Researcher: The target is the ethyl tert-butyl ether degradation protein EthD from Pseudomonadota: MHCLTVLYPPPDDPARFKDYYVKIHVPLAKQLPGLGSCAYGFPAPLGPGDAPFCVFTALFDSAEAMGQALQSEIGAKVAADVPNYSPKGAQLMHYAVEG

The starting antibody Fv, numbered sequentially along its heavy (H:) and light (L:) chains, is: VH: QVQLVQSGAEVKKPGSSVKVSCKASGGTLINHVVGWVRQAPGQGLEWVGSVEVLYGITNYARKFQGRVTITADKSSNIAYMELTSLRFEDTAVYYCARLEFSFNYDGYGSDRLYILVWGQGTTVTVSS VL: QSALTQPPSASGSPGQSVTISCTGTYNKTERYDPDSWYQQHAGKVPKLMIFEVSKRPSGVPDRFSGSKSGNTASLTVSGLQAEDEADYYCSSDNLFIPYLVFGGGTKLTVL

Here is the predicted structure of the unmutated complex.
Amino acid sequence: MHCLTVLYPPPDDPARFKDYYVKIHVPLAKQLPGLGSCAYGFPAPLGPGDAPFCVFTALFDSAEAMGQALQSEIGAKVAADVPNYSPKGAQLMHYAVEG
Amino acid sequence: QVQLVQSGAEVKKPGSSVKVSCKASGGTLINHVVGWVRQAPGQGLEWVGSVEVLYGITNYARKFQGRVTITADKSSNIAYMELTSLRFEDTAVYYCARLEFSFNYDGYGSDRLYILVWGQGTTVTVSS
Amino acid sequence: QSALTQPPSASGSPGQSVTISCTGTYNKTERYDPDSWYQQHAGKVPKLMIFEVSKRPSGVPDRFSGSKSGNTASLTVSGLQAEDEADYYCSSDNLFIPYLVFGGGTKLTVL
């Protein structure tokens, strides 16, 4: 199992971000080839540090499967769509699921 | 400071293959992406592809898909680029690079990729 | 066509300022947002001059500056010196994959 995680910075217009992300972006992202389960949320900080505005997680069978998905035609469309709702960008990371 | 040292110049015939090595010293490759950039004589910089060393994830420019294989040996701190079915147009200097991420952990903005450390370049000449 | 478009040449006299532009392609499947600049003297390895639009690595003079408006990044070289004569390349990454693209390069001539 391999996990992709995307963190989004606070947008200038949170309501617009949420509306576009939920209605437009997430349905596109769910078309990623080889995508297993995925989820997203809008964190609140638990401690004194800042939290990202939005977190997306997705599971793939392997690092190779994730790489192929991100390099696919759908992957390219998902990447190109990010500036439409998050002009400040996104932070991406991935890891092998342990434990 | 990290230094990248590449293997020596190669002269190859059309249709053959070349494998260029890139060894890091003064730092490691394991938590980094190694990229390859080429420059034909009198031409600009052209991206070939990369490998994310820890997980072996590769990304190849469309132009090279099917002819290039980029690998890394985590234990020896060496990355490799192999280009097959060589053509005259593949005559170029091939650079390896350790990609850096401009990581802003506190800001959650986009990570951007850039090259701070380049190898010295390996001249590959394809001639009959 | 290049994903990043630069003018093929630029020039200025010593002590003047020159600005080199770099415009990224934007469509439904490709979105290139240039943010880095490399200097290359003839026969030399490229050198990073600007990253994250406007940041300079250690050792790069402050007369090199970067800015961005929309999909267009700009490199400005002020107080031109003869040693600034070189080729300059902008670059952009792809958000999801560790992949760089380069502009076609701009040959800067100091008159």

Modeller: All structures and binding outcomes here are computed predictions, with nothing measured in an assay.

Researcher: What happens with H:Y108->G/L:F96->V?

Modeller: H:Y108 in CDR-H3 has no consistent contact, while L:F96 in CDR-L3 nestles among target L70, V78, A79, V82 and L92. Predicted binding is much weaker than for the starting design, which remains the reference. The variant cannot be placed reliably on the target. Valine is probably too small for that hydrophobic patch, though glycine may also loosen CDR-H3.

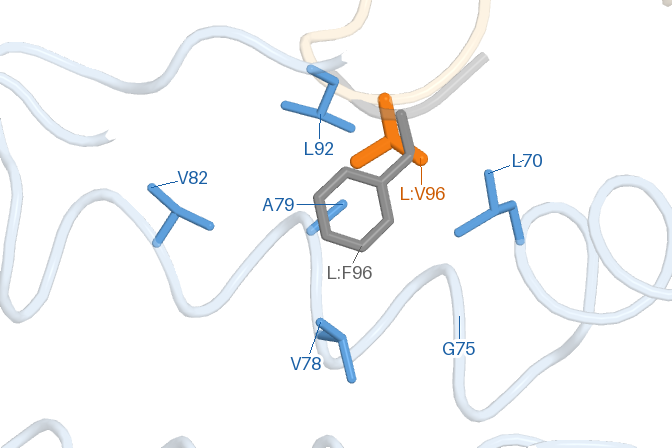
L:F96->V beside target L70, V78, A79, V82 and L92, with the old side chain gray, the new one orange and target residues blue. Throughout, dashed lines are the polar contacts of just the one model drawn; the text goes by what most predictions agree on, which may be fewer bonds.

Researcher: And H:G107->A/H:Y108->L?

Modeller: H:G107 only grazes target P9, and H:Y108 has no regular partner. This design is predicted to bind worse, and its position on the target is uncertain. The loop may need a backbone shape that glycine adopts easily, but either substitution could be responsible.

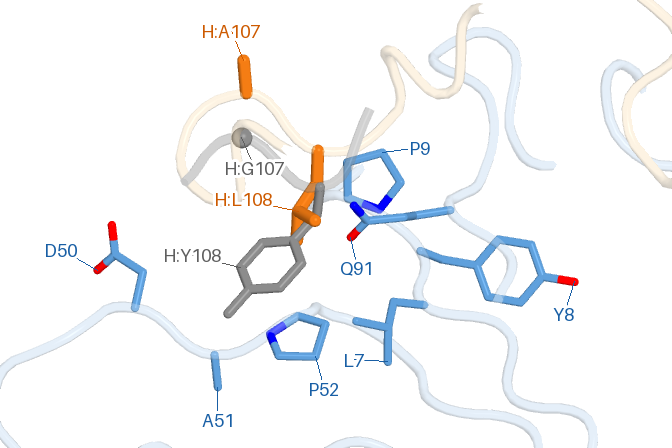
H:G107->A/H:Y108->L with target L7, P9, P52 and Q91.

Researcher: How about H:I57->N/H:T58->A in CDR-H2?

Modeller: H:I57 rests against target A63, and the H:T58 backbone hydrogen-bonds to target Q71. Predicted affinity falls sharply, and no dependable bound arrangement emerges. Alanine could in principle keep a backbone bond, so I suspect the polar asparagine beside the methyl group of A63, although the pair leaves that open.

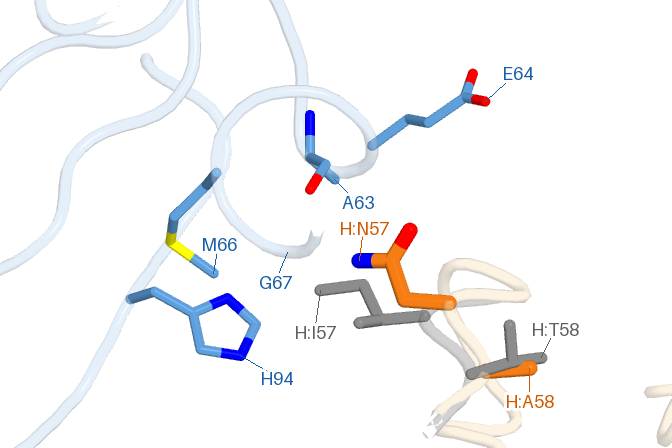
H:I57->N/H:T58->A overlaid on the earlier pose, near target A63, M66 and G67.

Researcher: What does H:F103->G/L:K28->T do?

Modeller: H:F103 in CDR-H3 lies against target Q91, and L:K28 in CDR-L1 brushes target K77 and A80. The modelled interface improves, making this the reference. H:G103 has no lasting contact, L:T28 brushes the same residues, and L:R31 loses its hydrogen bond to the target A80 backbone. Those contacts do not explain the gain. Removing a positive charge near K77 may help, as may freeing CDR-H3 of a bulky ring.

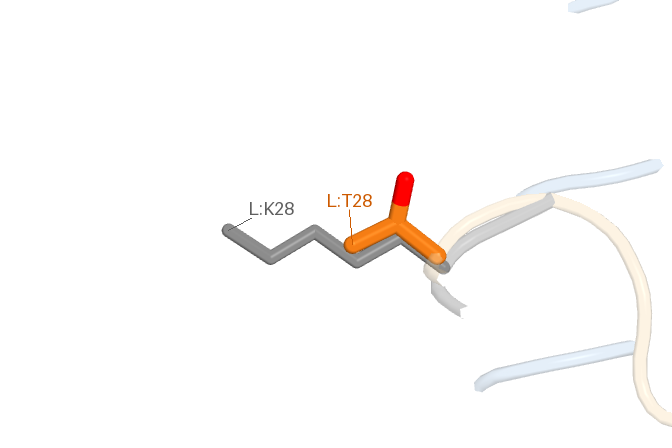
L:K28->T, with no target residue near enough to draw.

Researcher: From there, what about L:T28->H/L:L95->D?

Modeller: L:T28 skims target K77 and A80, while L:L95 in CDR-L3 presses against target V82 and L92. The pair is predicted to diminish binding greatly, leaving no trustworthy placement. Burying a carboxylate against hydrocarbon side chains is costly, so aspartate is the likelier cause, though histidine may contribute.

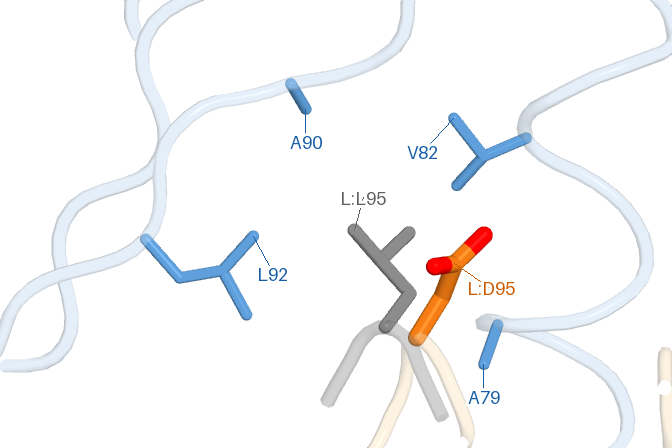
L:L95->D overlaid on the earlier pose, near target A79, V82 and L92.

Researcher: And H:E52->L alone?

Modeller: H:E52 in CDR-H2 hydrogen-bonds to target H94. The modelled interface deteriorates severely, and the complex is too uncertain to assign contacts. Leucine's side chain cannot hydrogen-bond to histidine, which suggests that this polar pairing is an anchor.

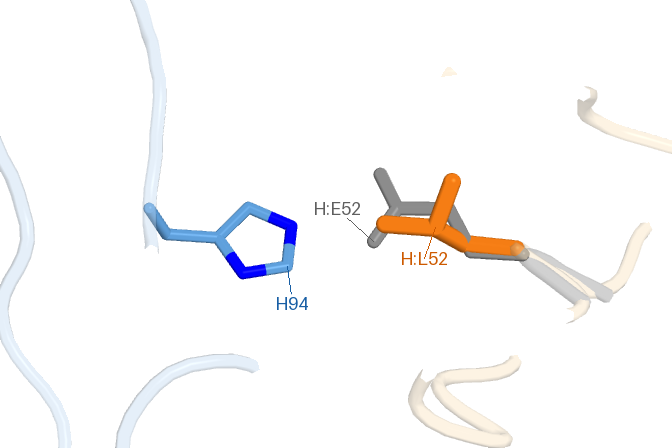
H:E52->L overlaid on the earlier pose, beside target H94.

Researcher: What comes of H:T58->S/L:F96->T?

Modeller: H:T58 bonds to target Q71 through its backbone, and L:F96 covers the patch around target L70, V78 and L92. This design is predicted to bind far worse, with no reliable docking geometry. Serine is a mild change, whereas threonine is much smaller and more polar than phenylalanine. As with valine, losing the ring probably hurts, though neither design isolates it.

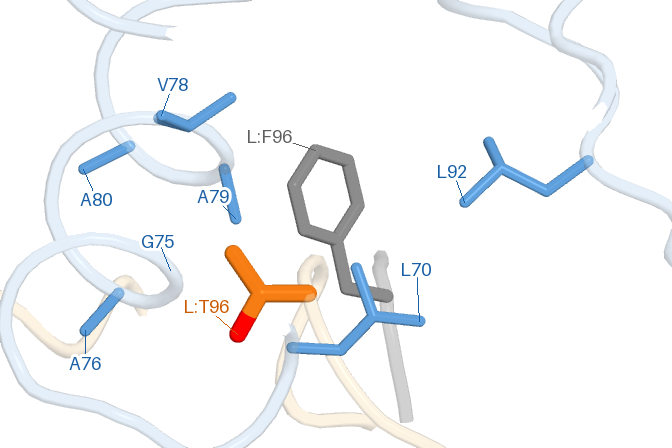
L:F96->T overlaid on the earlier pose, among target L70, V78, A79 and L92.

Researcher: How does H:I57->L/H:D111->N fare?

Modeller: H:I57 touches target A63, and H:D111 in CDR-H3 has no stable partner. Predicted affinity rises, and both substitutions enter the reference. H:L57 keeps the A63 contact, while H:N111 now leans on target Q91. A neutral amide may settle against the target more readily than a carboxylate, but leucine could also fit better.

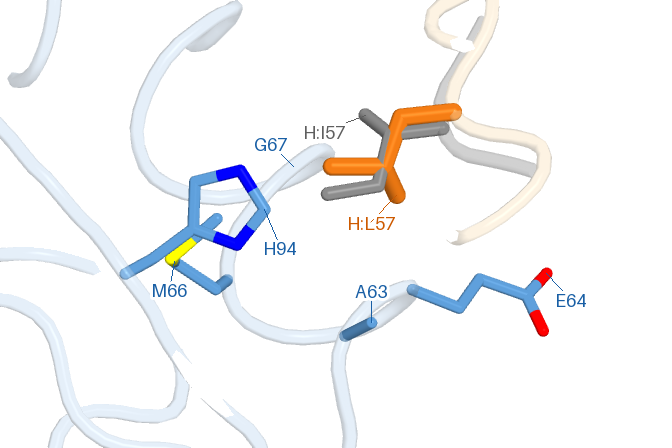
H:I57->L near target A63, M66, G67 and H94.

Researcher: What about H:Y105->F/L:I97->Y?

Modeller: H:Y105 in CDR-H3 makes no persistent contact, and L:I97 in CDR-L3 sits against target L70 and Q71. Predicted binding is about the same, so the reference stands. H:F105 grazes Q91 and L:Y97 keeps isoleucine's partners, but H:N59 loses its hydrogen bond to Q71. The larger ring seems to be accommodated without a net benefit.

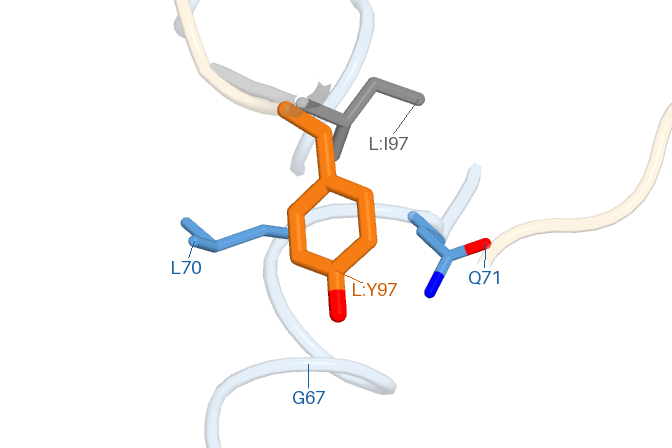
L:I97->Y beside target G67, L70 and Q71.

Researcher: And H:N111->D/L:T29->I?

Modeller: H:N111 contacts target Q91, and L:T29 in CDR-L1 contacts target K77. Predicted binding is weaker. H:D111 only skims A90 and Q91, L:I29 only skims A76 and A80, and H:Y55 loses its packing against target Y95 and A96. This fits a preference for asparagine at H:111, but the lost K77 contact may matter too.

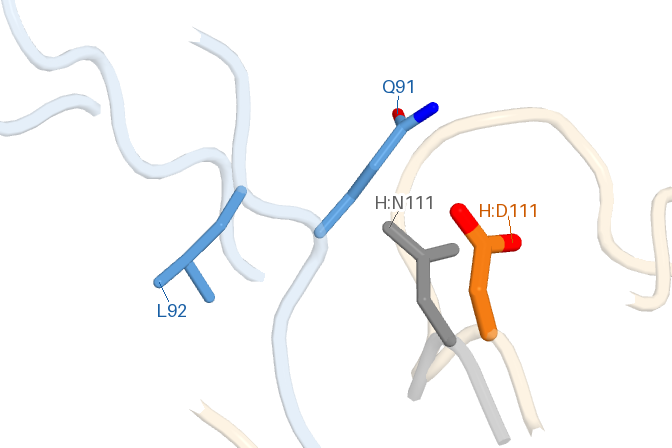
H:N111->D next to target Q91 and L92.

Researcher: What follows from L:T28->D/L:N94->K?

Modeller: L:T28 lightly touches target K77 and A80, as L:N94 in CDR-L3 does target A79. The pair is predicted to boost binding and joins the reference. L:D28 brushes A76, K77 and A80, L:K94 has no regular contact, and L:I97 slips off Q71. The contacts offer little explanation, although attraction between the aspartate and K77 is plausible.

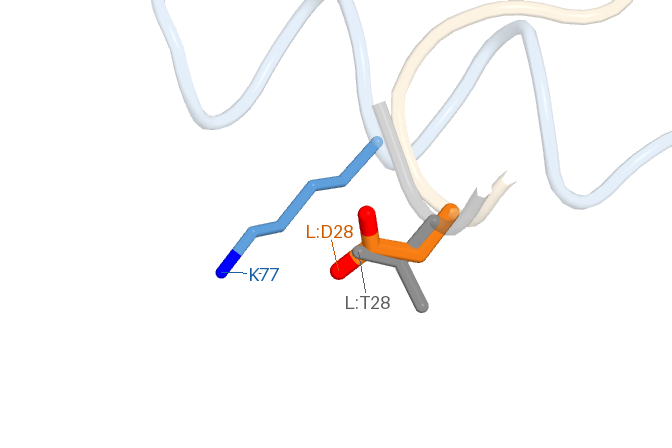
L:T28->D near target K77.

Researcher: How about H:N104->S/L:D28->E?

Modeller: H:N104 in CDR-H3 lacks a consistent contact, and L:D28 lies at the fringe of target A76, K77 and A80. Predicted affinity hardly moves, and neither substitution is kept. H:S104 also lacks a partner. The longer L:E28 reaches K77 and forms a salt bridge, while the L:R31 bond to the A80 backbone, present again in the reference, is lost. These may offset each other, and exposed salt bridges often add little.

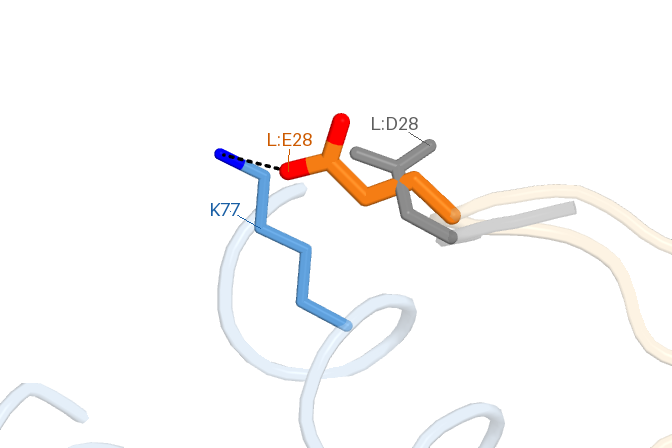
L:D28->E near target K77.

Researcher: What does H:L57->H do?

Modeller: H:L57 rests on target A63. Predicted affinity falls steeply. H:H57 instead meets target G67 and hydrogen-bonds to Q71. Elsewhere, H:N111 gains a backbone bond to A90 and packing against Q91, and L:I97 regains Q71, so added contacts are no guarantee. Together with the asparagine design, this suggests that the surface at A63 prefers an aliphatic partner.

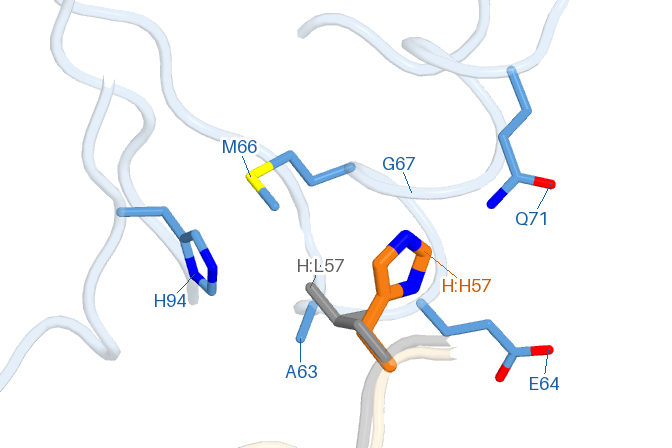
H:L57->H with target A63, G67 and Q71.

Researcher: And H:Y108->I/L:I97->E?

Modeller: In the current reference, H:Y108 lies against target L7, P9, A51 and P52, and L:I97 against target L70. The design is predicted to bind about as well, leaving the reference in place. H:I108 has no sustained contact, L:E97 shifts to Q71, and L:R31 loses its A80 bond. Unless the substitutions compensate for each other, the tyrosine's packing seems to contribute little.

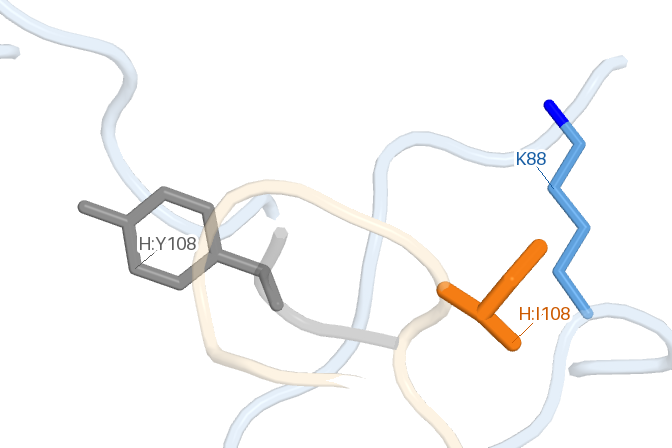
H:Y108->I near target K88, with the old binder overlaid on the new pose.

Researcher: What about H:Y108->F?

Modeller: The tyrosine again starts against target L7, P9, A51 and P52. Predicted binding is essentially unchanged, so the reference holds. H:F108 keeps those partners and adds D50 and a backbone-to-backbone hydrogen bond with Q91. The hydroxyl appears dispensable, and the extra contacts bring no evident gain.

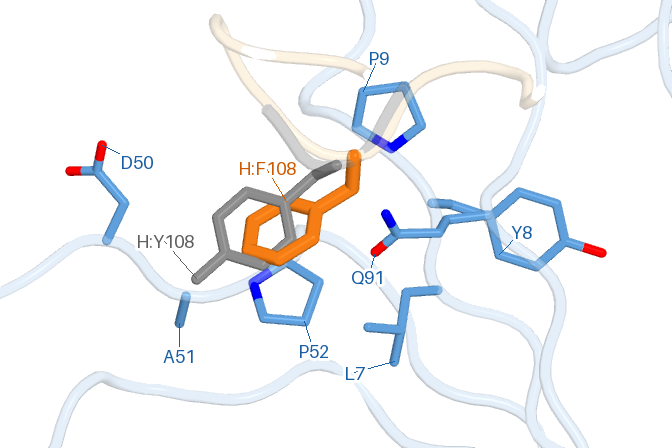
H:Y108->F among target L7, P9, D50, P52 and Q91.

Researcher: And H:Y108->N?

Modeller: This removes the ring from the same patch around target P9 and P52. The design is predicted to bind better and becomes the reference. H:N108 only grazes P9, P10, D50 and Q91, but the backbones of H:N104 and H:D106 gain hydrogen bonds to Q91, and H:Y55 gains contact with A63. Asparagine may let CDR-H3 settle around Q91. Smaller size alone seems insufficient, since the glycine, leucine and isoleucine designs show no gain, albeit alongside other substitutions.

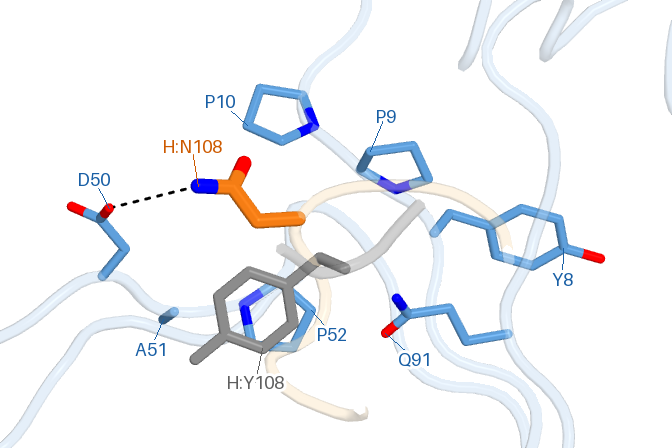
H:Y108->N with target P9, P10, D50 and Q91.

Researcher: Which design is best overall?

Modeller: That one, which carries H:I57->L/H:F103->G/H:Y108->N/H:D111->N/L:K28->D/L:N94->K relative to the start. Its predicted binding is far stronger than the starting design's, and its interface is modelled with confidence: VH: QVQLVQSGAEVKKPGSSVKVSCKASGGTLINHVVGWVRQAPGQGLEWVGSVEVLYGLTNYARKFQGRVTITADKSSNIAYMELTSLRFEDTAVYYCARLEFSGNYDGNGSNRLYILVWGQGTTVTVSS VL: QSALTQPPSASGSPGQSVTISCTGTYNDTERYDPDSWYQQHAGKVPKLMIFEVSKRPSGVPDRFSGSKSGNTASLTVSGLQAEDEADYYCSSDKLFIPYLVFGGGTKLTVL

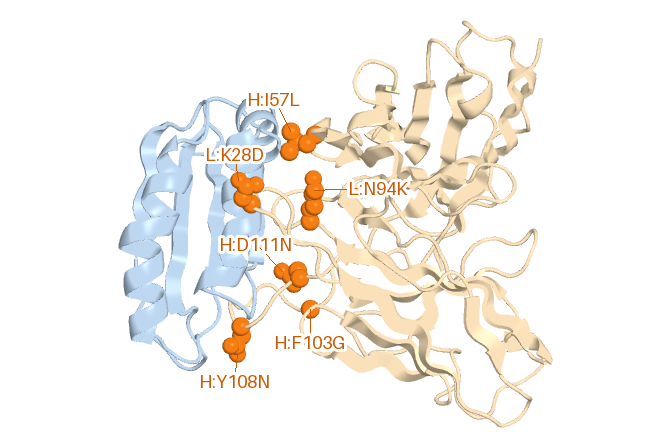
The whole final complex, with the target pale blue, the binder pale orange and side chains that differ from the start as orange spheres.

Researcher: So what does this target want from a binder?

Modeller: The predictions favor hydrophobic cover for target L70, V78, A79, V82 and L92, supplied by the ring of L:F96 and the aliphatic L:L95. In CDR-H2, they favor an aliphatic residue at H:57 against target A63 and a hydrogen-bonding glutamate at H:52 for target H94. Designs that shrink L:F96, put a charge at L:95, make H:57 polar or make H:52 hydrophobic are all predicted to bind far worse, though only the heavy-chain cases rest on single substitutions. H:Y55 on target H94 to A96, H:N59 at Q71 and L:R31 at A80, P83 and N84 also carry the modelled interface, but are never varied.

Around target Q91, the predictions favor a CDR-H3 that offers backbone hydrogen bonds, with asparagine preferred over an aromatic ring at H:108. Paired substitutions more tentatively support glycine at H:103 and H:107, asparagine at H:111, and threonine at L:29 with an acidic residue at L:28 near target K77. L:97 appears tolerant. Avoid choosing a side chain just because it adds contacts, since predicted affinity here can stay flat or fall as they appear.